# Sequence changes in a minibinder against a bacterial HD domain-containing protein

The target was a bacterial HD domain-containing protein.

Target sequence: MLKDVPFGKPIAEIIRQHHERMDGSGYPRGLKGDDILPEARVLAVADVIEAMASHRPYRAALGLEQALTEIEKGTGTIYDKSVVEAMVRLIRQKEYALPDGTFKA

Starting binder sequence: DEDEDEDEDEDERDEREFRRAFFYARLVVELLKEVLSPNNFSPPEKERSKRTVLRILRHIFGRHGGNPYYRRALRYFEDKLFPQ

Co-folded model of the target and the binder:
């Protein structure tokens, strides 16, 4: 989704960082914790959820639950704890569904 | 490798690509709003983060400028980020 998109400096930095992980195991720079921009921490989680949920188009609820399980395993080490907690609230409280008819205005 | 495209017509592929883009954008927007909801951020900081994400979405969706579904989706997310 975000690869090879030319952006201005603040946005380009967020995109550059969205593969960084909280424990420094990510790339390209190995940034840790608070050195990662908040928006990049959000994109990191969203990217994983979208990729995993899209893997099972006919079992959207199952793919979403599997993605949530993987994100929760990495809480505080790979993924930002606040972001993961927000994701859990969104999925569990808002009955968030995969997009199979979601672009109705 | 070309066999993958032969199982799906162009309209079905385009619709699937739109649905994935919409889902990603919706996830990012809703997640950002939840992360910004605590009082850890000042109003100018919240504004800046929302504008940054909107510019990202404009680039993703703007590549399809002739497609009314993408334009409508972008307006929808702009309204979600800046309700007025």
């Amino acid at each position: 989704m975000l690869k090879d998109v030319p952006f201005g400096k603040p946005i380009a930095e967020i995109i550059r960082q969205h593969h960084e992980r909280m424990d420094g195991s990510g790339y390209p720079r190995g940034l840790k914790g608070d050195d990662i921009l908040p928006e990049a921490r959000v994109l990191a989680v969203a990217d994983v959820i979208e990729a995993m949920a899209s893997h099972r188009p006919y079992r959207a609820a199952l793919g979403l639950e599997q993605a949530l399980t993987e994100i929760e395993k990495g809480t505080g080490t790979i993924y930002d704890k606040s972001v993961v907690e927000a994701m859990v609230r969104l999925i569990r409280q808002k009955e968030y569904a995969l997009p199979d008819g979601t672009f109705k205005a | 490798d070309e066999d993958e495209d032969e199982d799906e017509d162009e309209d079905e592929r385009d619709e699937r690509e739109f649905r994935r883009a919409f889902f990603y954008a919706r996830l990012v927007v809703e997640l950002l709003k939840e992360v910004l909801s605590p009082n850890n951020f000042s109003p100018p900081e919240k504004e800046r983060s929302k504008r940054t994400v909107l510019r990202i979405l404009r680039h993703i969706f703007g590549r399809h400028g002739g497609n009314p579904y993408y334009r409508r989706a972008l307006r929808y997310f702009e309204d979600k980020l800046f309700p007025q």

All structures and binding effects described here were computed, and none were measured.

## R20F + R26L + L31F + S49H

Binder R20 formed a salt bridge with target E50, R26 touched Y96, S49 hydrogen-bonded to E39, and L31 lay among V42, V45, V83, A86 and M87. Predicted affinity was far lower, with no reliable binding pose. Phenylalanine may have crowded the hydrophobic pocket, although no change was isolated.

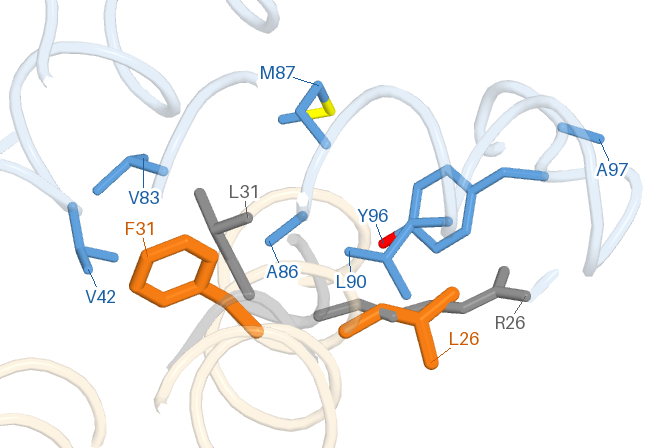
L31F and R26L overlaid on the parent pose near target V42, M87 and Y96, with old side chains gray, new ones orange and target residues blue. Dashes in these pictures mark polar contacts in a single prediction; the text follows the consensus of the predictions, so the two can differ.

## F18L + L32Y + I56V + H59K

In the binder's first helix, F18 contacted target F103 and L32 grazed V42; in its second, I56 and H59 both met F7. The candidate greatly underperformed in silico. Without a dependable pose, contacts could not explain the loss.

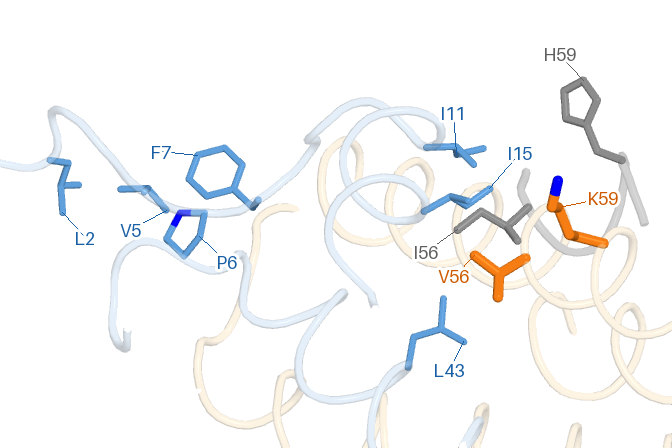
I56V and H59K near target V5, F7 and I11.

## R26Q + V35L

Binder R26 rested against target Y96, and V35 against V42 and V83. Predicted affinity increased, and this candidate became the parent sequence. In a shifted pose, Q26 hydrogen-bonded to Y96 and touched P99, while L35 covered S82, V83 and A86. The added hydrogen bond, leucine's longer reach, or both may have helped.

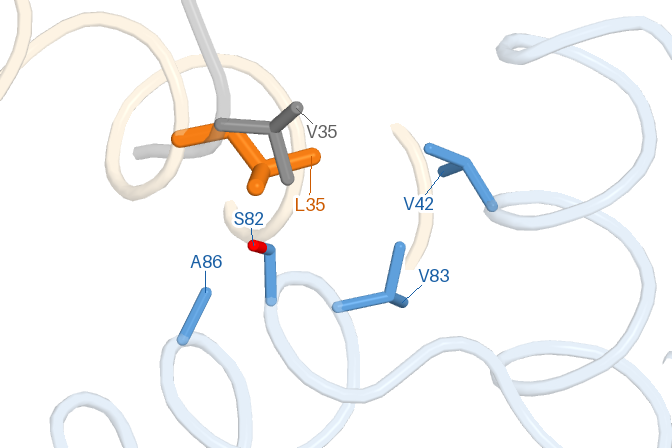
V35L beside target V42, S82, V83 and A86.

## F22L + F41L

Binder F22 touched target P99 and F103, whereas loop residue F41 had no persistent target contact. Predicted affinity decreased sharply, and the complex could not be placed confidently. One possibility was that F41 supported the binder's own fold.

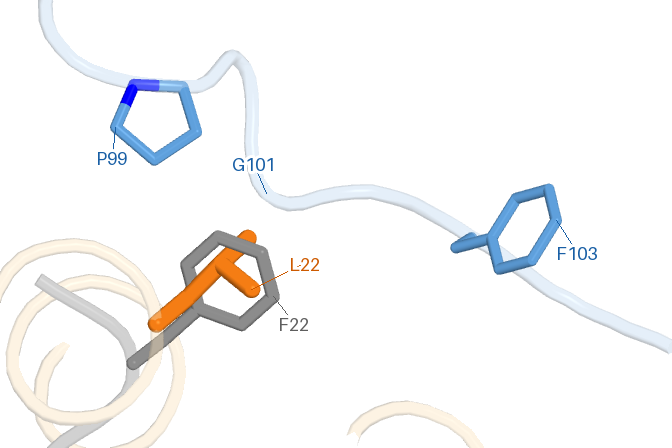
F22L near target P99, G101 and F103.

## Y24E + R48E

Binder Y24 lay across target A46, D47 and E50, and R48 contacted F7. Predicted affinity was lower than for the parent sequence. Binder E24 sat close to the acidic D47 and E50, suggesting repulsion, while E48 only brushed F7 and K9. Binder V28 and L31 also each lost a hydrophobic contact.

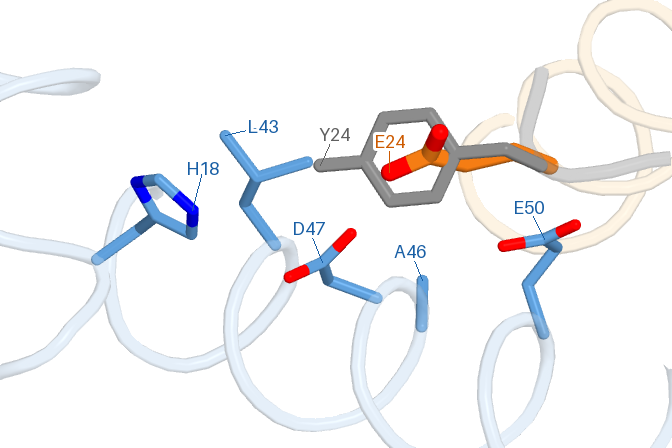
Y24E beside target A46, D47 and E50.

## Y24W + L31G + T52D + R72E

Binder Y24 covered target D47 and E50, L31 filled the hydrophobic pocket, T52 grazed I14 and E39, and R72 hydrogen-bonded to the A105 backbone. This candidate underperformed by a wide margin in silico and had no reliable pose. Glycine plausibly emptied the pocket and weakened the helix, though the other changes could have contributed.

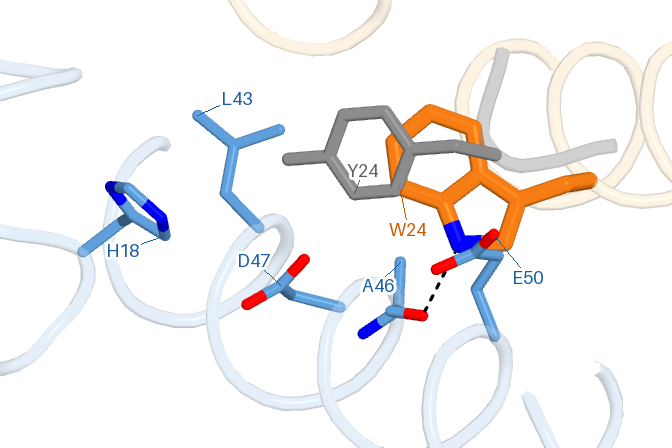
Y24W near target L43, D47 and E50.

## F23W + Y24R + L27K + E34D

Along the binder's first helix, F23, Y24 and L27 flanked target E50, with L27 also touching I49 and M87, and E34 formed salt bridges with R89 and K94. Predicted affinity was much lower, and the binding mode was uncertain. Lysine may have suited the nonpolar site poorly, and aspartate may have been too short for the salt bridges.

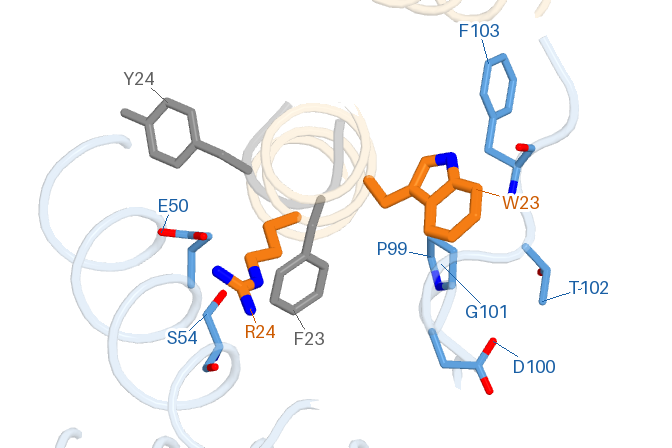
F23W and Y24R overlaid on the parent pose near target E50, S54 and P99.

## L31T + R48V

Binder L31 occupied the pocket around target V42 and M87, and R48 touched F7. A large decrease in predicted affinity followed, with no trustworthy pose. Threonine, being smaller and polar, probably filled the pocket poorly, but its effect was not separated from that of R48V.

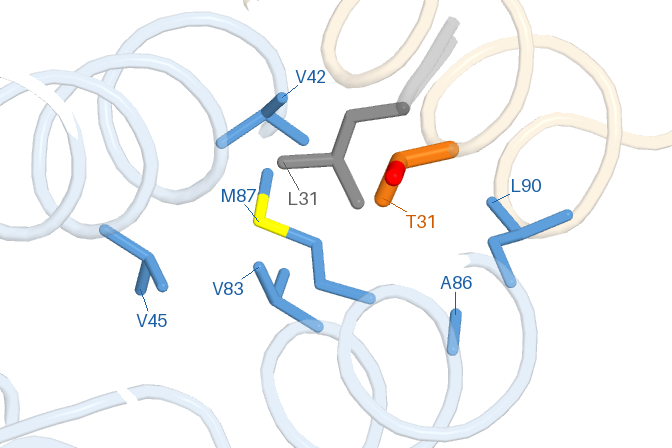
L31T among target V42, V45, V83, A86 and M87.

## F23W + Y24W + Q26E + I56V

Binder F23 contacted target E50, A53 and L98; Y24 contacted A46, D47 and E50; Q26 hydrogen-bonded to Y96; and I56 met I11, I14 and L43. The candidate outperformed the parent sequence in silico and replaced it.

Binder W23 reached target S54 and hydrogen-bonded to the P99 backbone, and W24 extended to L43. E26 stayed against Y96 without the hydrogen bond, and V56 touched I11 and I15. The larger rings may have covered the surface better, although the gain belonged to the whole set. F23W, Y24W and I56V had each appeared in a much weaker candidate, so those losses had not ruled them out.

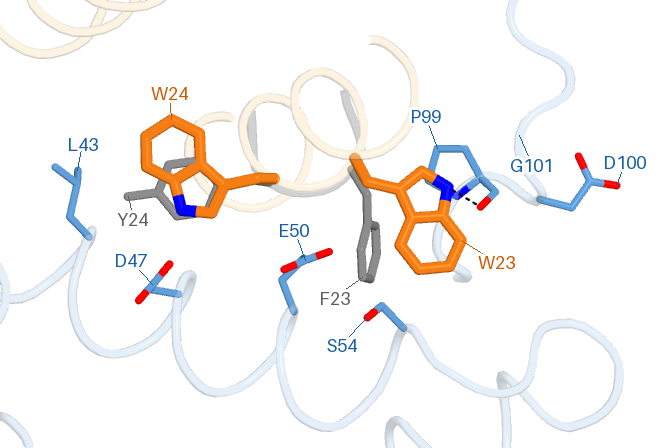
F23W and Y24W near target L43, D47, E50, S54 and P99.

## W23F + W24A + E26Q + V53I

Binder W23 and E26 touched target P99, W24 spanned L43, D47 and E50, and V53 met E39. Predicted affinity decreased steeply, and no convincing pose emerged. Because F23 and Q26 had been tolerated earlier, suspicion fell on losing the ring at position 24 or on V53I.

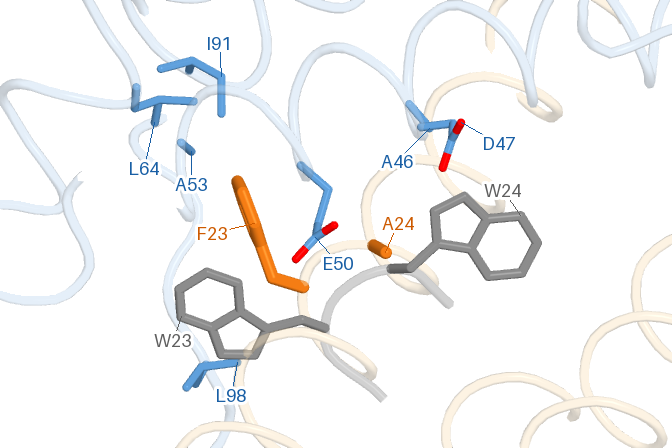
W23F and W24A near target A46, D47, E50 and L98.

## A73R

A73, in the binder's third helix, had no lasting target contact. Predicted affinity was lower with arginine. R73 also stayed clear of the target, and binder W23 gained a contact with target F103, so the contacts did not explain the decrease.

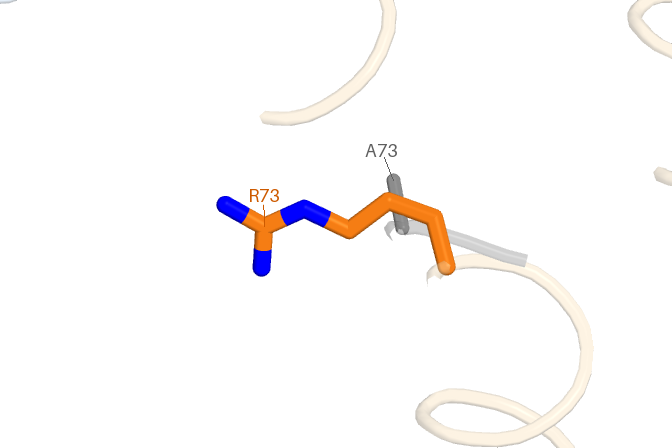
A73R, with no target residue close enough to be drawn.

## S49H

S49, in the binder's second helix, hydrogen-bonded to target E39. Predicted affinity was higher, and the change was carried forward. H49 kept the bond and added contact with target P38, although binder W23 no longer lay against P99. The imidazole ring probably helped by supplying both a hydrogen-bond donor and a broader contact surface.

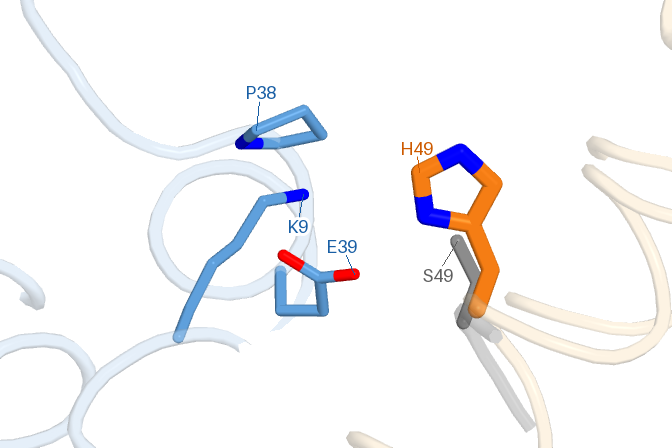
S49H near target K9, P38 and E39.

## F41A + Y76K

Neither binder F41 nor Y76 touched the target consistently. The candidate severely underperformed in silico and lacked a credible pose. Interface contacts offered no explanation, but this second loss involving F41 was consistent with a structural role inside the binder.

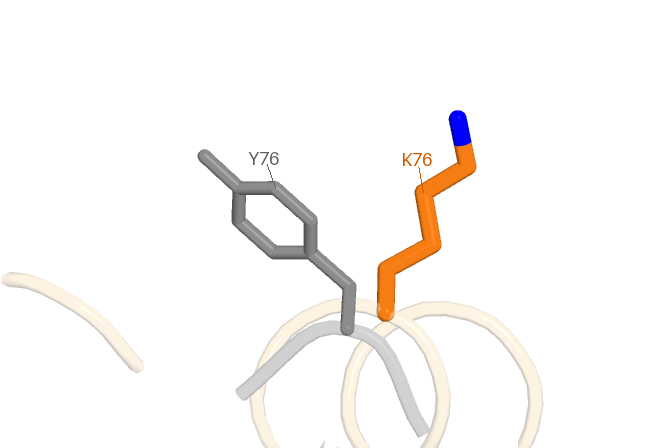
Y76K overlaid on the parent pose, with no target residue close enough to be drawn.

## T52N

Binder T52 rested against target E39. Predicted affinity was essentially unchanged, and the parent sequence was kept. N52 hydrogen-bonded to E39 and touched I14, but binder H59 lost contact with target I11, possibly offsetting the gain.

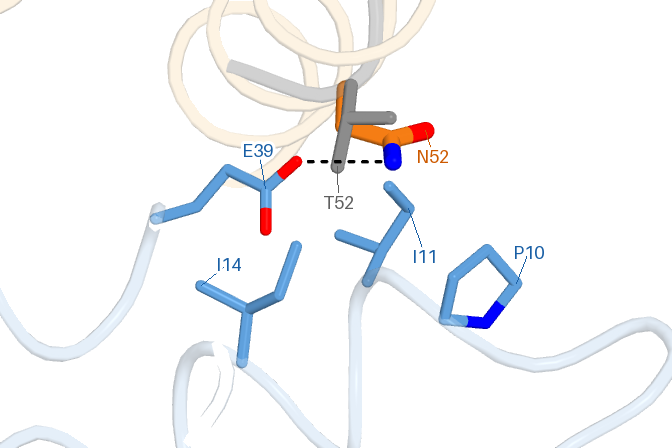
T52N near target I11, I14 and E39.

## F22Y + R48K

Binder F22 now only brushed target P99, and R48 had no persistent contact. The candidate performed about as well as the parent sequence in silico and was not adopted. Neither new side chain engaged the target, which likely explained why these conservative changes were tolerated.

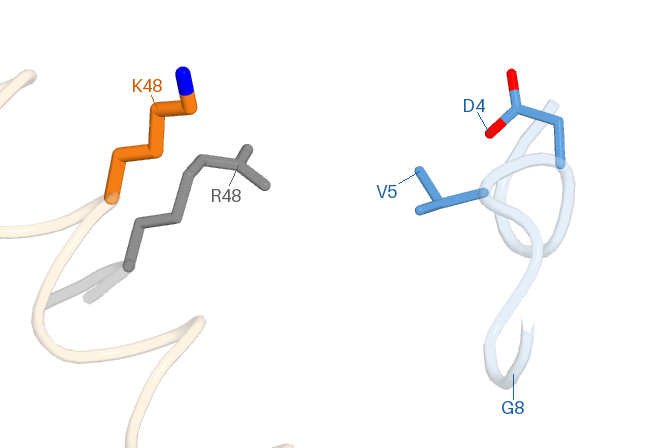
R48K near target D4, V5 and G8.

## R20M + F22R + E30N + T52V

Binder R20 paired with target E50, F22 grazed P99, E30 touched L90 and Y96, and T52 touched E39. Predicted affinity decreased. In a shifted pose, M20 met P99, R22 had no stable contact, N30 kept only L90, and V52 added I11 and I14. These new contacts may not have compensated for the lost salt bridge and Y96 contact.

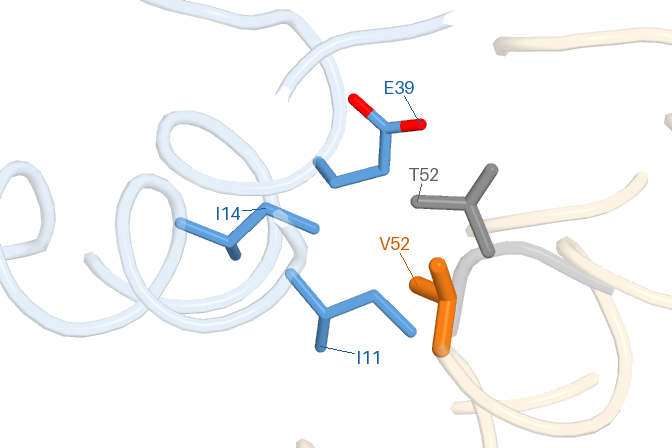
T52V beside target I11, I14 and E39.

## E26P + L31G + L35F + I60R

Binder E26 contacted target Y96 and P99, L31 and L35 shared V83 and A86, and I60 met I15. Predicted affinity was far lower, with the pose unresolved. Proline and glycine probably destabilized the first helix, while glycine also removed the side chain that filled the pocket.

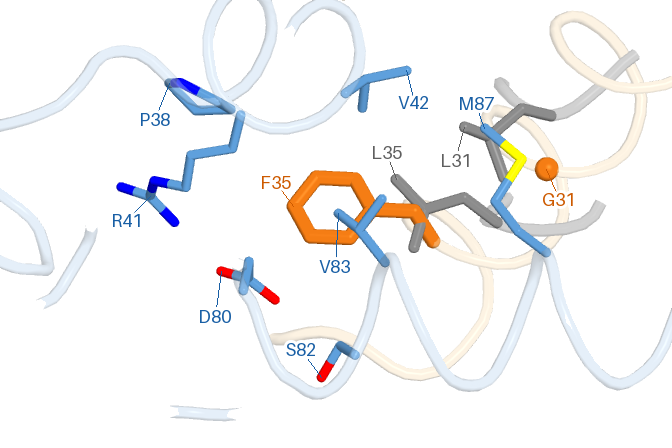
L35F and L31G near target V42, S82, V83 and M87.

## F22L + E26S + E34I + R55E

Binder F22 and E26 bordered target P99, E34 formed salt bridges with R89 and K94, and R55 lay against I11. The candidate underperformed heavily in silico. The pose shifted: L22 and S26 made no lasting contacts, I34 touched L90, and E55 remained against I11. Losing both E34 salt bridges, along with that between binder R20 and target E50, was a plausible cause.

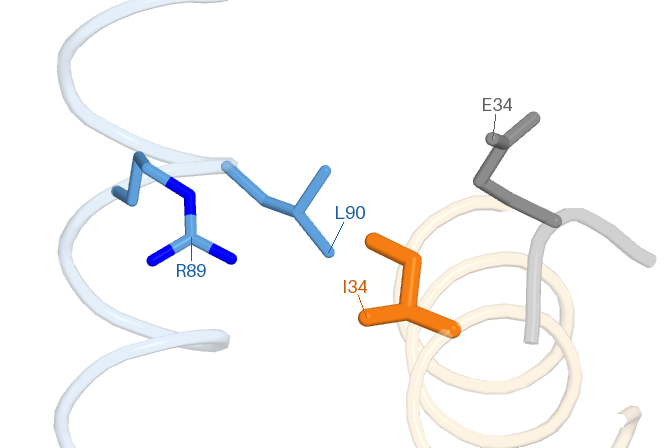
E34I near target R89 and L90, with the old binder overlaid on the new pose.

## Final design

The best design carried F23W + Y24W + R26E + V35L + S49H + I56V. Its predicted affinity was far higher than that of the starting binder, and its interface was modelled with confidence.

Final binder sequence: DEDEDEDEDEDERDEREFRRAFWWAELVVELLKELLSPNNFSPPEKERHKRTVLRVLRHIFGRHGGNPYYRRALRYFEDKLFPQ

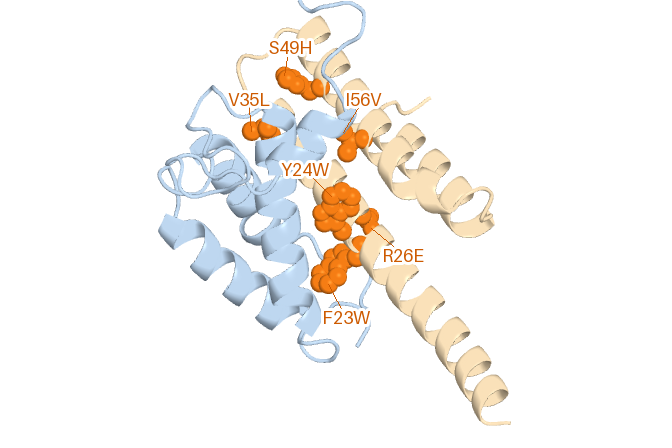
The final complex, with the target pale blue, the binder pale orange and side chains that differ from the start as orange spheres.

## What the predictions favored

The binder's first helix carried most of the interface. The predictions favored leucine at 31, in the pocket of target V42, V45, V83, A86 and M87, flanked by L27 against I49 and L35 against V83 and A86. Large aromatics suited binder positions 23 and 24, covering the target from L43 to S54. Around this core, binder R20 paired with target E50, E34 paired with R89 and K94, and E26 and E30 lay against Y96.

On the second helix, the predictions favored histidine at 49, against target P38 and E39, while V56 and I60 provided nonpolar contact with the I11, I14 and I15 patch. Binder positions 22, 48 and 52 tolerated similar side chains.

Lower predicted affinity accompanied an acid or alanine at binder position 24, every tested replacement of L31, E34 or F41, removal of R20, and A73R. Except for A73R, these changes were tested only in combination, so their individual costs remained uncertain.